# Side-chain changes in a minibinder against an anti-sigma factor antagonist

The target, a bacterial anti-sigma factor antagonist, presents a helical surface of leucines, valines and small residues, bordered by loops and by charges of both signs. The chemical problem is to cover the nonpolar part closely while giving the polar groups around it compatible neighbors.

Target sequence: MFQEFSVVDNEVQVTLTGSIYVEEATAIRAKLIEYIDQGFRRFVITMQNVDYIDSSGLGVLVAVQKRAVQNGGGVAIKGIQGIVKELFELTRLNKVFEIL

Starting binder, 68 residues: SEYKIKGINLSPDGGDISLRVRYADDDGDEEFYDFIFRPNDKESRKIIRRYFIEYFRENLGDYFDFLQ

A model of the two together, with the target as the first chain:
């Protein structure tokens, strides 16, 4: 699992690679909450190299989206494919997030 | 005590989806339910979605109401 975080023009840019299970989801959540607590509200999460994600990972994305929207921003998801794209469609998360 | 949904693990299984649903009670006793679902099958998609809705309701609380 590989995670990169950066800020460009008040937008938190996240790149995730590999599989997202409970340990990975916990780490991602902690980092994103740090940005939310600092006042960031716009997030772009690139997932083109994410092979698999379980309910823990999806739950983190939903929780962060709720916080970002409450603060006037939101989370965009970029590059979902394969099983991950199917999971978004099955759970209707593709209607919750901006899909790039 | 009452078992509550604590996790849903999914993995590819050829052209299908292998799903493991994990329940636990207050004492930490765990039960697992394993399914093979076909993503293009309407009934399989309904079942998978119901498990995720149950998981979101149990573990995300008020945040889930936004998703419905």
């Amino acid at each position: 699992m590989f995670q990169e975080f950066s800020v460009v023009d008040n937008e938190v840019q996240v790149t995730l690679t590999g599989s997202i299970y409970v340990e990975e989801a916990t780490a991602i959540r902690a980092k994103l909450i740090e940005y939310i607590d600092q006042g960031f509200r716009r997030f772009v999460i690139t997932m083109q190299n994410v092979d698999y994600i379980d309910s823990s990972g999806l739950g983190v994305l939903v929780a962060v989206q709720k916080r970002a929207v409450q603060n006037g921003g939101g989370v965009a998801i970029k590059g979902i494919q394969g099983i991950v794209k199917e999971l978004f469609e099955l759970t209707r998360l593709n209607k919750v997030f901006e899909i790039l | 005590s009452e078992y509550k949904i604590k996790g849903i693990n999914l993995s590819p299984d050829g052209g299908d989806i292998s799903l493991r649903v994990r329940y636990a009670d207050d004492d930490g006793d765990e039960e697992f339910y394993d399914f093979i679902f076909r993503p293009n099958d309407k009934e399989s998609r309904k079942i998978i979605r119901r498990y995720f809705i149950e998981y979101f309701r149990e573990n995300l609380g008020d945040y889930f109401d936004f998703l419905q």

The binder meets this surface mainly through its first strand and two helices. All structures here are models, and every effect on binding is predicted from them rather than measured. Each trial is compared with the template, the best design up to that point.

## Trial 1: L60E

L60E is expected to hurt badly. Leu60, in the binder's first helix, rests against target Gly59 and Val62, and with glutamate there the binder cannot be placed reliably. A carboxylate would probably give up water on this patch without finding a partner.

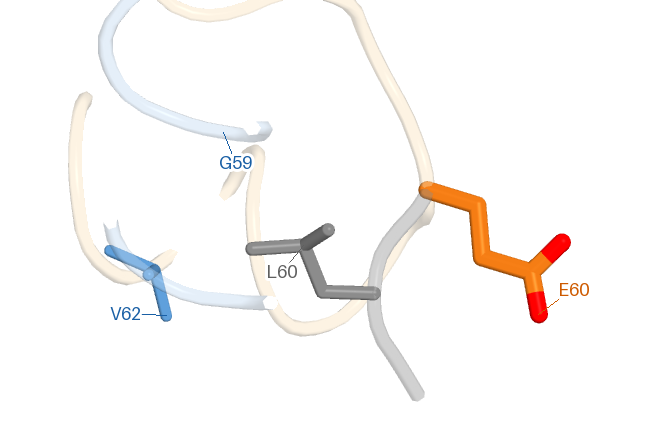
L60E overlaid on the template's pose near target Gly59 and Val62, with the old side chain gray, the new one orange and target residues blue. The close-ups each come from a single predicted structure, whose polar contacts are dashed; the description keeps to bonds found in a majority of the models.

## Trial 2: R45E

With R45E, the design ranks far lower. Arg45, in the binder's first helix, forms a salt bridge with target Glu86 and lies against target Leu90. The variant has no dependable pose, but the reversal would plausibly replace attraction to Glu86 with repulsion.

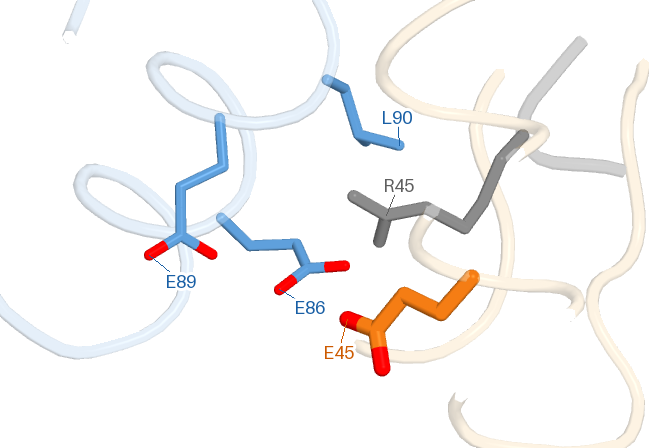
R45E overlaid on the template's pose near target Glu86, Glu89 and Leu90.

## Trial 3: N9K

N9K ranks higher and enters the template. Asn9, on the binder's first strand, only grazes target Asp54, whereas lysine lies against both Asp54 and target Tyr21. Binder Leu10 also gains contact with target Ile83. The longer, positive side chain seems suited to an aromatic and acidic rim, although no salt bridge appears.

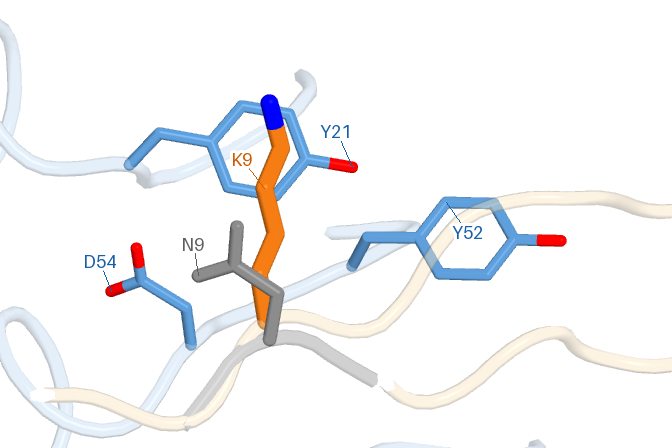
N9K with target Tyr21, Tyr52 and Asp54.

## Trial 4: P12F

P12F gives a poorer predicted binder and is set aside. Binder Pro12, on the first strand, touches target Tyr52, while phenylalanine reaches target Ile83 and Glu86 instead. Binder Leu10 and Phe37 both lose Ile83, and Leu10's backbone hydrogen bond moves from target Tyr21 to Tyr52. The ring may be displacing useful packing.

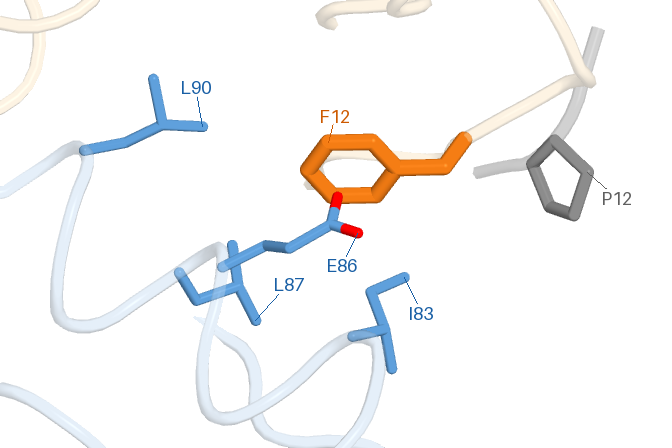
P12F with target Ile83, Glu86, Leu87 and Leu90, the old binder overlaid on the new pose.

## Trial 5: L60V

L60V ranks far lower, with no trustworthy placement on the target. Valine keeps binder position 60 nonpolar, but it is shorter and less comfortable in a helix. Together with L60E, this suggests that covering target Gly59 and Val62 takes leucine's reach and shape as well as its hydrophobicity.

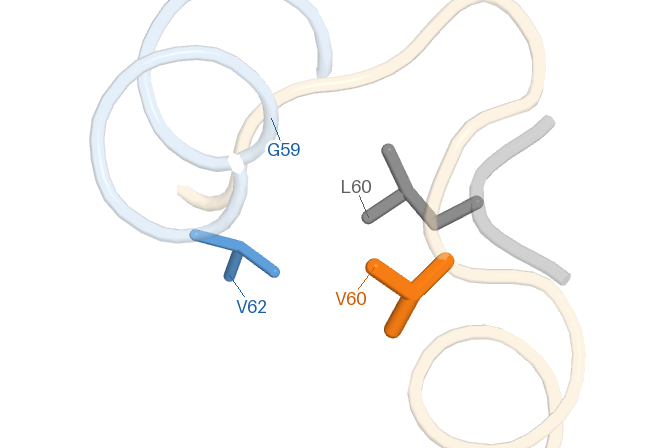
L60V overlaid on the template's pose near target Gly59 and Val62.

## Trial 6: F37V + F52K + L67I

F37V + F52K + L67I is a much poorer predicted binder, and its pose is uncertain. In the template, Phe37 on the binder's third strand covers target Ile83 and Leu90. Phe52 in its first helix sits among target Ser55, Leu58, Leu87 and Thr91, and Leu67 in its second touches target Arg92. Burying lysine at position 52 looks costly, but the changes are not separated.

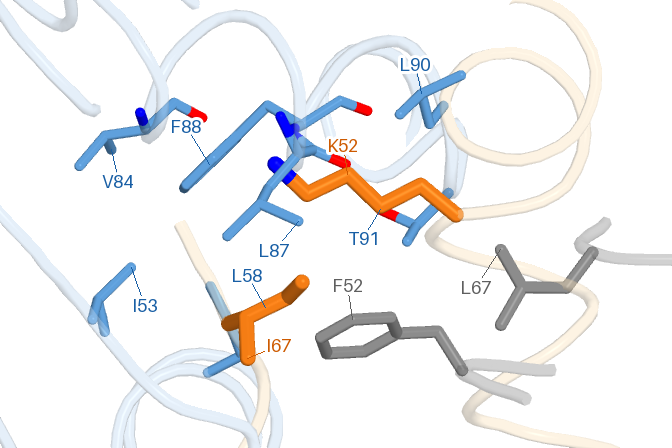
F52K and L67I overlaid on the template's pose near target Leu58, Leu87, Leu90 and Thr91.

## Trial 7: R45T

R45T is expected to hurt greatly, and no reliable pose emerges. Threonine is neutral and short, unlikely to replace binder Arg45's salt bridge to target Glu86 or its packing against Leu90. Repulsion alone therefore seems insufficient to explain R45E, since both changes remove a long, positive side chain.

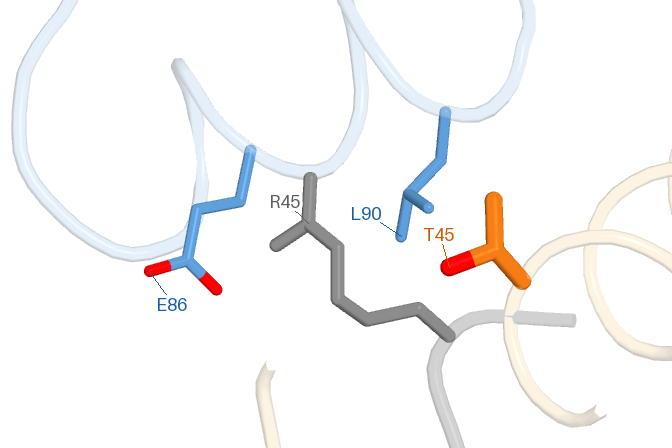
R45T with target Glu86 and Leu90.

## Trial 8: L10P

L10P ranks far lower and leaves the binding geometry unresolved. Binder Leu10 contacts target Ile83 and Leu87 and makes a backbone hydrogen bond to Tyr21. Proline has less reach and no amide hydrogen, which may disrupt the strand's fit while Pro12 is also present.

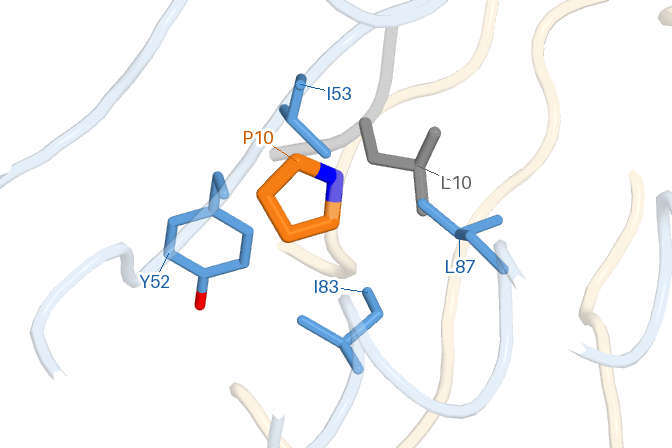
L10P with target Tyr52, Ile53, Ile83 and Leu87.

## Trial 9: L10P + P12F

Together, L10P + P12F are expected to help, and both are carried forward. Binder Pro10 keeps target Leu87, adds Tyr52 and Asp54, and moves the backbone hydrogen bond from Tyr21 to Tyr52. Binder Phe12 leaves Tyr52 to spread over target Ile83, Glu86, Leu87 and Leu90. Binder Phe37 loses Ile83 and Leu90, and Lys9 loses Tyr21.

Each change ranks lower alone on this same template. The likely explanation is shared space: the smaller residue at position 10 makes room for the ring, which covers what leucine vacates.

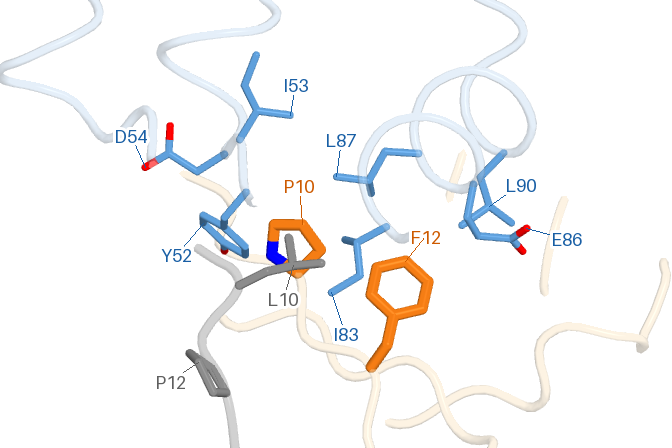
L10P + P12F with target Tyr52, Asp54, Ile83, Glu86, Leu87 and Leu90.

## Trial 10: F12Y + R49W + Y63D

F12Y + R49W + Y63D yields a better predicted binder, which becomes the template. Binder Tyr12 trades some of phenylalanine's packing for contact with target Gly82 and a hydrogen bond to the backbone of Ile83. In the binder's first helix, Trp49 keeps arginine's contacts with target Thr91 and Arg92 without placing a positive charge beside Arg92. In its second, Asp63 adds a salt bridge to target Lys66, which tyrosine merely leans on, and touches Ala63.

Elsewhere, binder Lys9 regains target Tyr21 and Pro10 loses its hydrogen bond to Tyr52. Each change is chemically sensible, but the credit belongs to the set.

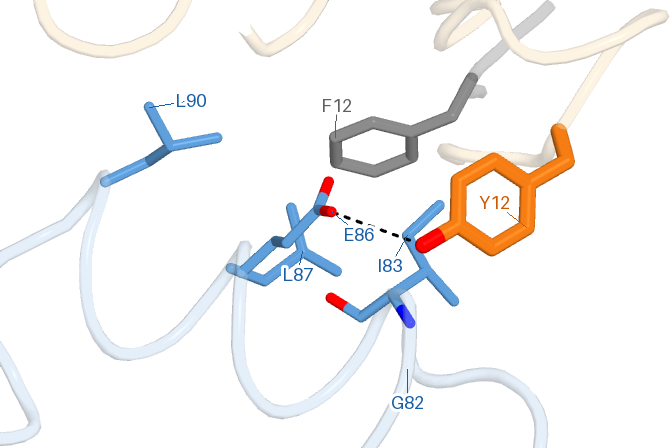
F12Y with target Gly82, Ile83, Glu86, Leu87 and Leu90.

## Trial 11: I48G

For I48G the ranking is far lower, and the models settle on no convincing complex. Ile48, in the binder's first helix, packs against target Leu90. Glycine removes that nonpolar surface and may also loosen the helix.

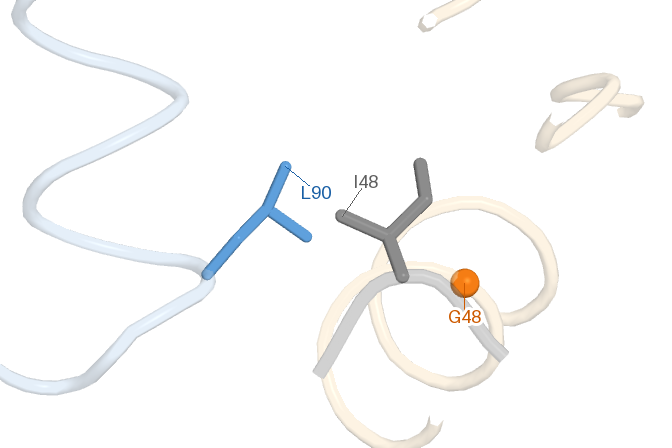
I48G overlaid on the template's pose near target Leu90.

## Trial 12: P10W

P10W is a far poorer predicted binder. Binder Pro10 touches target Asp54 and Leu87, whereas tryptophan spreads across Ile83, Glu86, Leu87 and Leu90 and makes a backbone hydrogen bond to Tyr52. Binder Tyr12 loses its hydrogen bond to target Ile83, and Lys9 loses target Asp54. Despite the wider contact, large rings at positions 10 and 12 appear to compete for one patch.

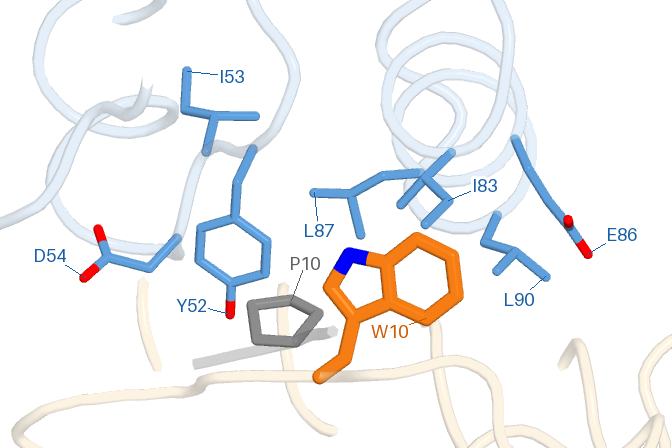
P10W with target Tyr52, Asp54, Ile83, Glu86, Leu87 and Leu90.

## Trial 13: Y55Q + F66T + L67I

Y55Q + F66T + L67I is expected to hurt severely, and its placement is unreliable. In the template, Tyr55 of the first helix touches target Ser55. On the binder's second helix, Phe66 covers target Gln65, Lys66 and Val69, and Leu67 meets target Val62 and Val96. Losing the aromatic rings plausibly thins this coverage, though no single change can be blamed.

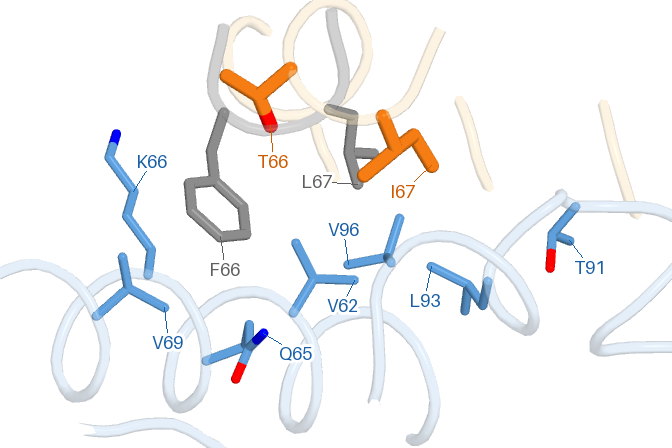
L67I and F66T with target Val62, Gln65, Lys66, Val69 and Val96.

## Trial 14: R38N

R38N ranks higher and is kept. Neither residue at this binder loop position touches the target consistently. Elsewhere, binder Pro10 recovers its backbone hydrogen bond to target Tyr52 and Asp63 gains a salt bridge to target Arg67, while binder Lys9 loses Asp54 and Phe56 loses Thr91. The effect appears indirect, and the contacts do not reveal its cause.

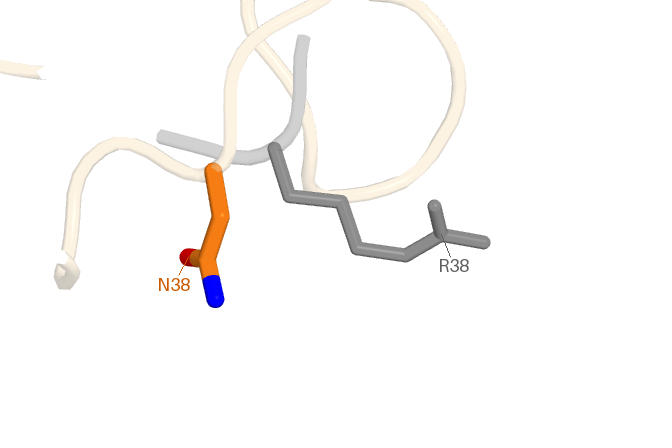
R38N, with no target residue close enough to be drawn.

## Trial 15: I48S

I48S makes a much poorer predicted binder, without a credible pose. Serine, like glycine, is too small to replace binder Ile48 against target Leu90, and it also favors helices only weakly. Both results suggest a need for nonpolar bulk here.

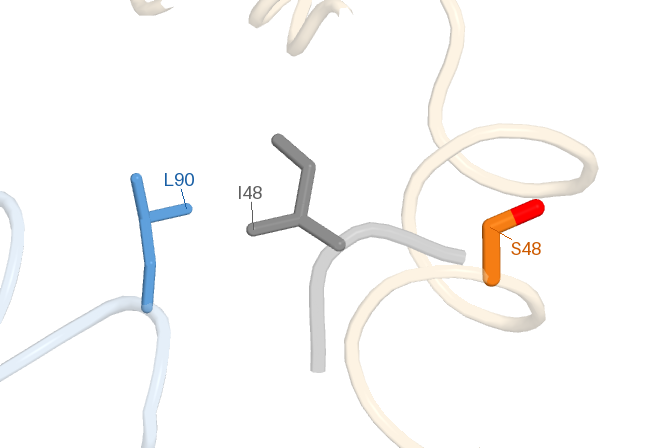
I48S overlaid on the template's pose near target Leu90.

## Trial 16: W49R + D62V

W49R + D62V ranks lower and is not kept. Binder Arg49 retains target Thr91 and Arg92 and adds Leu90, but brings positive charge back beside Arg92. In the binder's second helix, position 62 exchanges a backbone hydrogen bond to target Lys66 for packing on target Val62. Binder Asp63 loses its Lys66 salt bridge, while binder Phe64 gains target Val62 and Leu93. The electrostatic costs may outweigh the added packing, though neither change is tested alone.

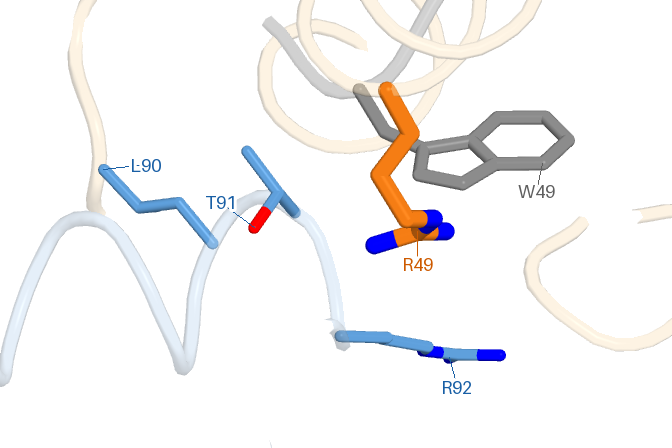
W49R with target Leu90, Thr91 and Arg92.

## The final design

The best design is the template from trial 14, carrying N9K + L10P + P12Y + R38N + R49W + Y63D relative to the start. It ranks far higher than the starting binder, and its interface is predicted with confidence.

Final sequence: SEYKIKGIKPSYDGGDISLRVRYADDDGDEEFYDFIFNPNDKESRKIIWRYFIEYFRENLGDDFDFLQ

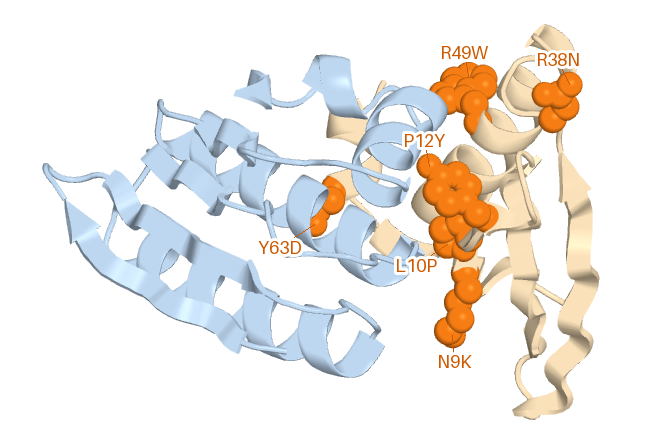
The whole final complex, with the target pale blue, the binder pale orange and side chains that differ from the start as orange spheres.

## What this target wants

The predictions favor a substantial nonpolar face on the binder's first helix: Ile48 against target Leu90, Phe52 and Phe56 around target Leu58, and Leu60 over target Gly59 and Val62. Binder Phe66 and Leu67 extend this cover to target Val96. The evidence is firmest at positions 48 and 60, where smaller or polar replacements rank far lower. Phe52, Phe66 and Leu67 are changed only in groups, and Phe56 is untested.

On the first strand, where binder Ile8 hydrogen-bonds to target Ser55, the models prefer lysine at position 9 near target Tyr21. They also prefer compact proline at position 10 paired with an aromatic at position 12 over target Ile83. Proline at both positions, or bulk at both, is disfavored.

At the rim, the predictions favor keeping binder Arg45 against target Leu90, even though its salt bridge to Glu86 is absent from the final model. Combined changes support a neutral aromatic at binder position 49 beside target Arg92, and an acid at position 63 facing target Lys66 and Arg67. The main things to avoid are charge on the nonpolar patch, like charges facing each other, and added bulk that displaces a well-placed neighbor.